Our target is an MmcQ/YjbR family DNA-binding protein from Eubacteriales.

Target sequence: MTGRELTGLCLTWPDAYEDYPFGDEWAVLRHRGTHKIFAMVFEREGKLLMNLKCEPMQAEFWRKVHPQVTPGYHMNKTHWNTIDVNGGLEEETLRGMIDHSWELTAPRERRKSR

Starting minibinder sequence: SKAEEILKLLEKVMSSGLPAEIIKKALFILVELAAENVKSEEELKHVFLVIKMFAEGDLGGDIEFIRSLTRQIEEALREARRR

A model of the two together, with the target as the first chain:
């Protein structure tokens, strides 16, 4: 998966738009309206990486279960993980992680009902 | 290094559990401390990038704050280049 493909995937979430507040090397996916970041896409040391927000206990669990998941690069490490996107994660698992981040950063009135 | 010291303080501030208004004030102070203590322009740019990334992650919904922080960073970089 390429960075452009990954950014395109993130744009399929409701109200998502891309921004480049740190320059072209760092694609940021935001909620329209609030402008909160739910994903950050970048390359480092030849790897495609993505920062995603996560509930603190869930973040620790995912880091223990998935070798592709590490503490958030240049982000609050309690609430953010970095994902090695092409490191062998199943696509469905990656989509679930994106969805979790999107929901955590969404306005309360737009969060999915359960 | 001074840059590493600033980044360690940043991580402590962002993980502190303090009210958002206190964290915002601390971030302005960290920009000032970096500008005063980090001599390499390359290192200073890196420190400012990381400060802004942390701020955007946790406080990005406050557009006025992000704009103010960005302006302060840009000003600090202009002053560093003149030295």
């Amino acid at each position: 998966m390429t960075g452009r493909e990954l950014t395109g995937l993130c744009l399929t979430w409701p109200d998502a738009y891309e921004d480049y507040p740190f320059g072209d090397e760092w694609a940021v996916l935001r909620h329209r309206g609030t402008h909160k970041i739910f994903a950050m896409v970048f390359e480092r040391e030849g790897k495609l990486l993505m920062n995603l927000k996560c509930e603190p206990m869930q973040a620790e669990f995912w880091r223990k279960v998935h070798p592709q998941v590490t503490p958030g690069y240049h982000m609050n490490k309690t609430h953010w993980n970095t994902i090695d996107v092409n490191g062998g994660l199943e696509e469905e698992t990656l989509r679930g992680m994106i969805d979790h981040s999107w929901e955590l950063t969404a306005p309360r009135e737009r969060r999915k009902s359960r | 290094s001074k840059a590493e010291e600033i980044l360690k303080l940043l991580e402590k501030v962002m993980s502190s559990g303090l009210p958002a208004e206190i964290i915002k004030k601390a971030l302005f102070i960290l920009v000032e401390l970096a500008a005063e203590n980090v001599k390499s322009e390359e290192e200073l740019k890196h420190v400012f990038l990381v400060i802004k990334m942390f701020a955007e992650g946790d406080l990005g919904g406050d557009i006025e704050f992000i704009r103010s922080l960005t302006r302060q960073i840009e000003e600090a970089l202009r002053e560093a280049r003149r030295r």

Every structure and outcome here is a computer prediction, and none has been confirmed by experiment.

We begin with two binder mutations, glutamate 11 to tryptophan in helix 1 and aspartate 58 to tyrosine in helix 3. The pair scores far below the starting design, our running best. Originally, Glu11 forms a salt bridge with the target's Lys77, and Asp58 hydrogen-bonds to its Asn76 and Trp80. The variant cannot be placed reliably on the target, and we cannot separate the two effects.

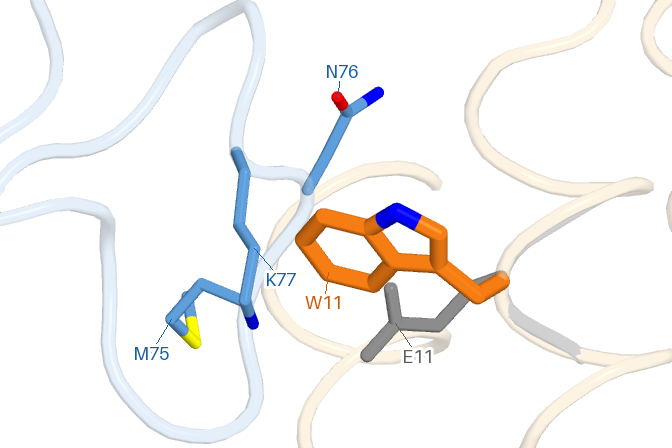
Glutamate 11 (gray) to tryptophan (orange), overlaid on the earlier pose, with target Met75, Asn76 and Lys77 in blue. Dashes in these pictures mark polar contacts in a single prediction; the text goes by what most predictions agree on, which may be fewer bonds.

Round two changes glutamate 11 to aspartate, and the modelled interaction gets much weaker. Aspartate keeps the charge on a shorter side chain, so it may reach the target's Lys77 poorly, but there is no dependable pose to check that against.

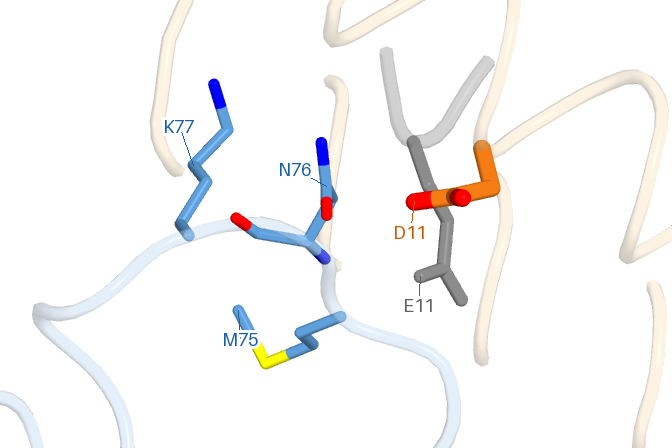
Glutamate 11 to aspartate, beside target Met75, Asn76 and Lys77.

Next, in helix 3, comes methionine 53 to proline, which is computed to be highly unfavorable. Met53 nestles against the target's Phe22, Trp26 and His74, whereas the variant finds no convincing placement. Proline probably both removes that packing and disrupts the helix.

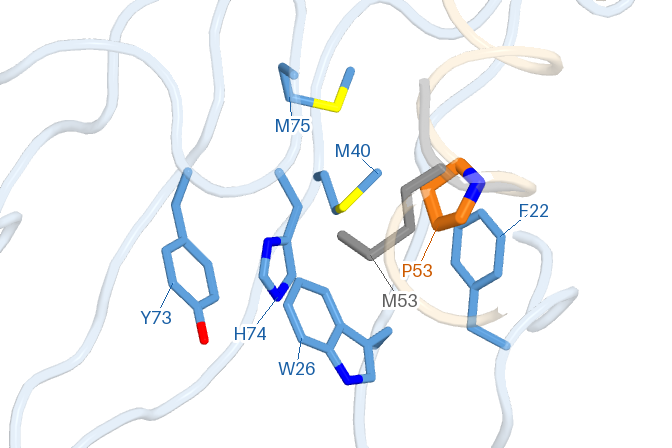
Methionine 53 to proline, overlaid on the earlier pose, near target Phe22, Trp26 and His74.

One turn along, glutamate 56 to tyrosine scores about level with the running best and is not kept. Glu56 touches the target's Phe22 and forms a salt bridge with its Arg30. Tyrosine instead lies against target Pro21, Phe22 and Ile37, while binder Gly60 gains a backbone hydrogen bond to Arg30. The gains seem to offset the loss.

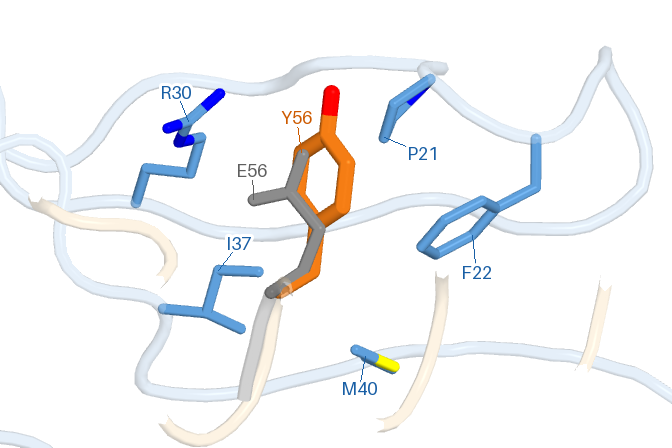
Glutamate 56 to tyrosine, among target Pro21, Phe22, Arg30 and Ile37.

What about its neighbor, glycine 57 to tyrosine? By the model, this variant is far less likely to bind. Gly57 only grazes the target's Met75 and Trp80, and with tyrosine the pose becomes uncertain. There may be no room for a ring.

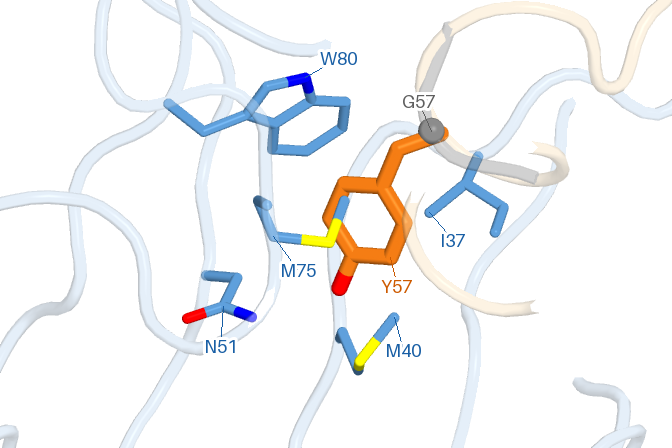
Glycine 57 to tyrosine, overlaid on the earlier pose, near target Ile37, Met75 and Trp80.

Round six, lysine 52 to glutamate in helix 3, leaves the modelled interaction essentially unchanged. Lysine's hydrogen bond to the backbone of target Pro21 disappears, but glutamate still leans on target Phe22. That hydrogen bond therefore looks dispensable.

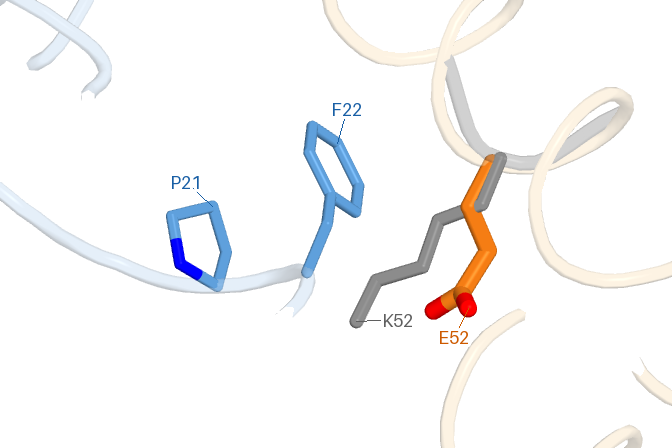
Lysine 52 to glutamate, beside target Pro21 and Phe22.

Now take phenylalanine 54 to leucine together with aspartate 58 to alanine, both in helix 3. This is expected to reduce affinity sharply. In the running best, Phe54 rests on the target's His74, Met75 and Asn76, and Asp58 makes hydrogen bonds that alanine's side chain cannot. No trustworthy pose emerges, and either mutation could be responsible.

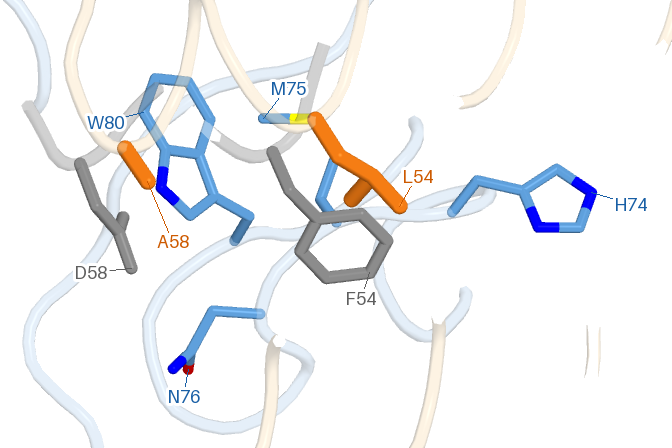
Phenylalanine 54 to leucine and aspartate 58 to alanine, with target His74, Met75, Asn76 and Trp80.

In the same helix, valine 50 to isoleucine scores below the running best. Val50 sits against the target's His74. An extra methyl group might crowd that contact, although the variant's placement is too uncertain to tell.

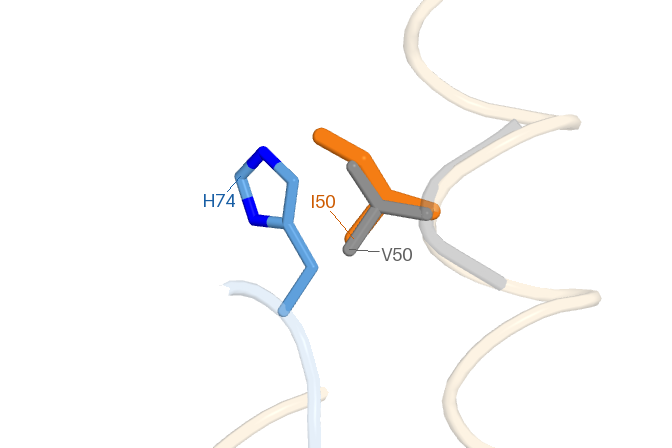
Valine 50 to isoleucine, beside target His74.

Round nine combines glutamate 11 to tyrosine with lysine 52 to arginine. The modelled interaction gets stronger, and this becomes the running best. Tyr11 gives up the salt bridge to target Lys77 and holds no consistent contact, while Arg52 repeats lysine's contacts with target Pro21 and Phe22. The contacts do not explain the gain, and neither mutation can claim it alone. The salt bridge is apparently not essential, so losing it cannot be the whole story of round two.

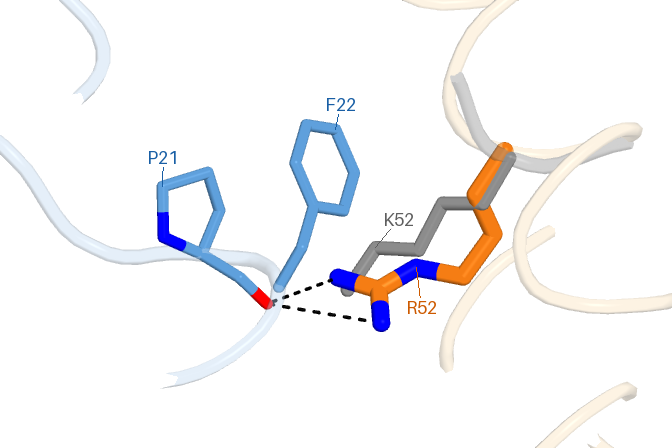
Lysine 52 to arginine, beside target Pro21 and Phe22.

On this new background, aspartate 58 to leucine is computed to be strongly unfavorable. Asp58 both touches and hydrogen-bonds to the target's Asn76, while the variant has no reliable pose. Since leucine is similarly branched but nonpolar, the carboxylate is probably what matters.

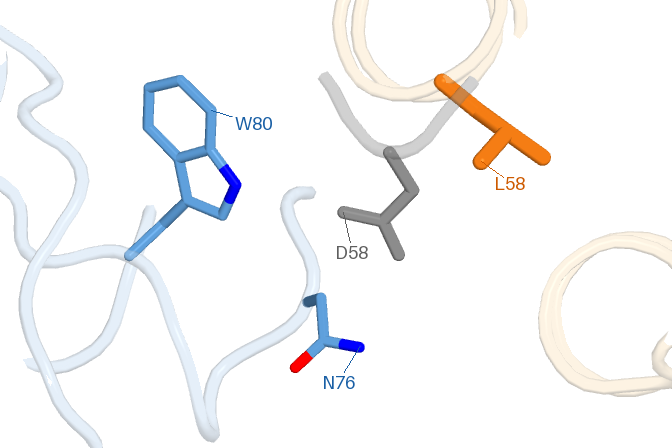
Aspartate 58 to leucine, near target Asn76 and Trp80.

With phenylalanine 54 to arginine, the model finds the design less likely to bind. Arginine still meets the target's Met75 and Asn76 but no longer its His74, and binder Met14 loses its backbone hydrogen bond to Asn76. A charged group may sit poorly where a hydrophobic one covered this loop.

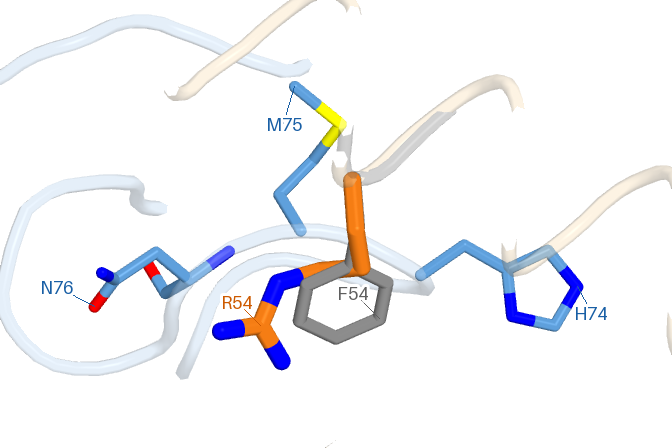
Phenylalanine 54 to arginine, with target His74, Met75 and Asn76.

Round twelve pairs arginine 52 to lysine with isoleucine 63 to methionine in helix 4, and it scores below the running best. Both positions keep their target partners, Pro21 and Phe22 for residue 52 and His35 for residue 63. Elsewhere, however, binder Met53 loses its packing against target Met40, as does binder Asp58 against target Asn76. That suggests a subtle shift, which either mutation might cause.

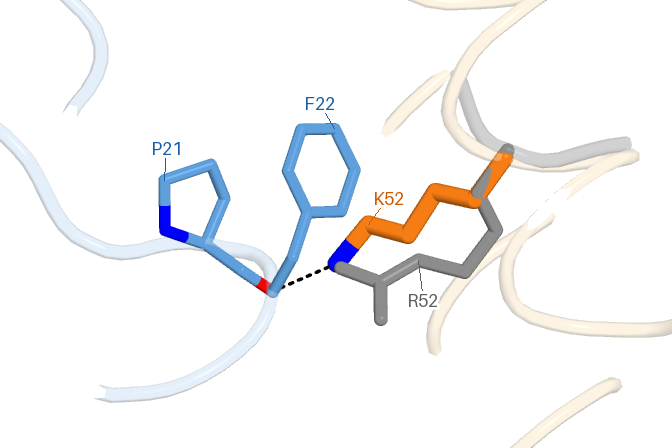
Arginine 52 to lysine, beside target Pro21 and Phe22.

Then comes glycine 57 to arginine, and predicted affinity drops steeply. Glycine lightly brushes the target's Lys53, Met75 and Trp80, and the arginine variant cannot be positioned with confidence. Charge repulsion could contribute, but crowding would explain both this result and the one with tyrosine.

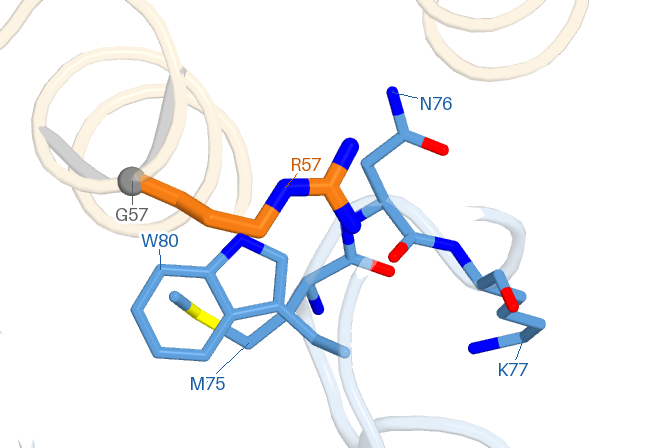
Glycine 57 to arginine, overlaid on the earlier pose, near target Met75, Asn76, Lys77 and Trp80.

Back in helix 1, serine 15 to asparagine is expected to enhance affinity, and it joins the running best. Serine has no persistent partner, whereas asparagine hydrogen-bonds to the target's Thr78. Its longer side chain plausibly spans a gap that serine cannot.

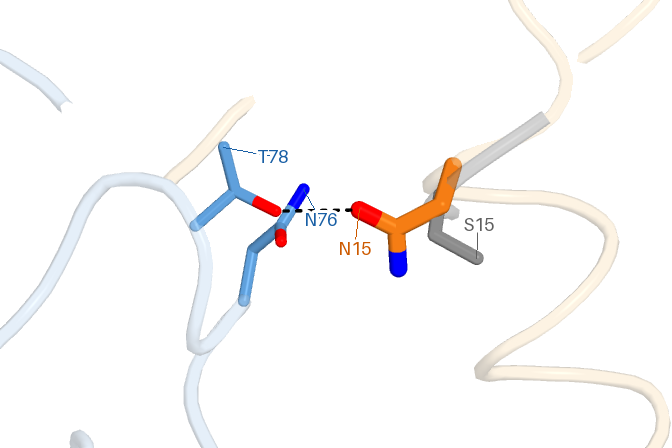
Serine 15 to asparagine, near target Asn76 and Thr78.

Round fifteen, phenylalanine 54 to isoleucine, is computed to be favorable and is carried forward. Of the ring's target partners, His74, Met75 and Asn76, isoleucine retains only Met75, yet binder Asp58 regains its hydrogen bond to target Trp80. Perhaps a smaller hydrophobic side chain lets Asp58 settle better. Notice that isoleucine and arginine both lose His74, so that loss alone is unlikely to explain round eleven.

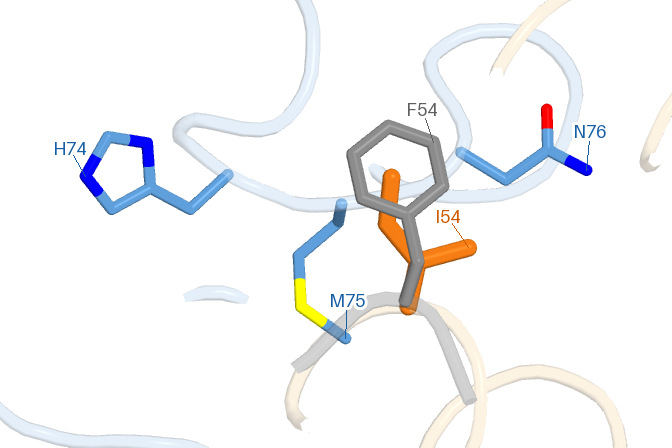
Phenylalanine 54 to isoleucine, with target His74, Met75 and Asn76.

Earlier in helix 3, histidine 46 to glutamate scores about the same as the running best and is not kept. A glancing contact with the target's His74 becomes a hydrogen bond, which may only repay the cost of taking water away from the carboxylate.

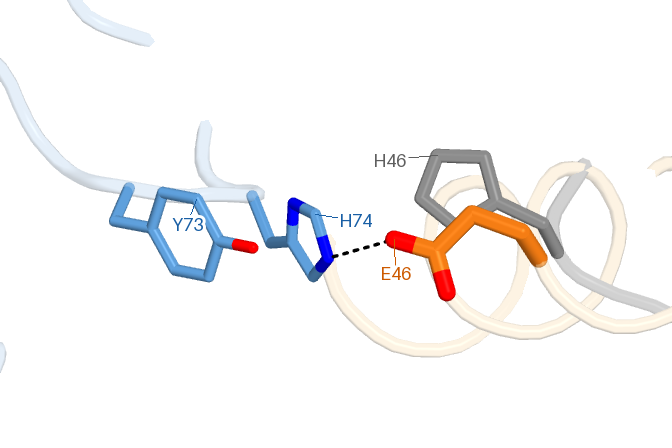
Histidine 46 to glutamate, near target Tyr73 and His74.

The overall best is therefore the design from round fifteen, which scores far above the start. It carries glutamate 11 to tyrosine, serine 15 to asparagine, lysine 52 to arginine and phenylalanine 54 to isoleucine.

Final sequence: SKAEEILKLLYKVMNSGLPAEIIKKALFILVELAAENVKSEEELKHVFLVIRMIAEGDLGGDIEFIRSLTRQIEEALREARRR

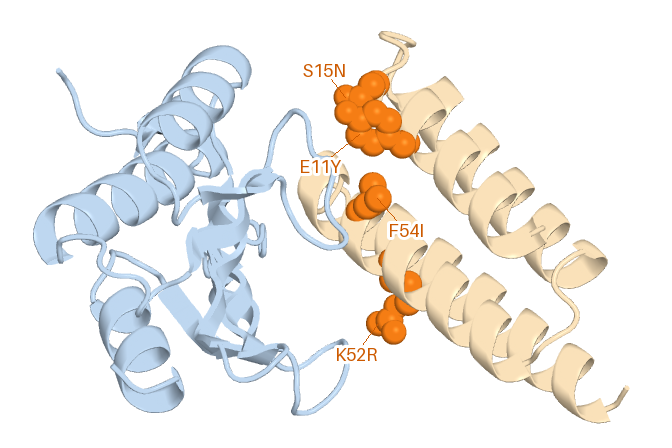
The whole final complex, with the target pale blue, the binder pale orange and the side chains that differ from the start as orange spheres.

So what does this target want? The predictions favor a binder whose helix 3 lays hydrophobic side chains across a site made largely of loops. Binder Leu49 meets target Phe22, Val50 meets His74, and Ile54 meets Met75, while binder Met53 reaches target Phe22, Trp26, Met40 and His74. Size appears to matter, with valine preferred to isoleucine at 50, isoleucine to phenylalanine at 54, and glycine to bulky residues at 57.

Around that core, the predictions favor well-placed polar groups: binder Asp58 hydrogen-bonding to target Asn76 and Trp80, and binder Asn15 to target Asn76 and Thr78. The binder's Tyr11, which rests on target Lys77 in the final model, and its Arg52 are supported only as a pair. Binder Ile63 covers target His35, though it is never tested alone. There is more freedom at binder positions 46, 52 and 56, each of which accepts a quite different side chain with little computed change.

The things to avoid, by these predictions, are proline at 53, a large side chain at 57, a nonpolar replacement for Asp58, arginine at 54 and aspartate at 11.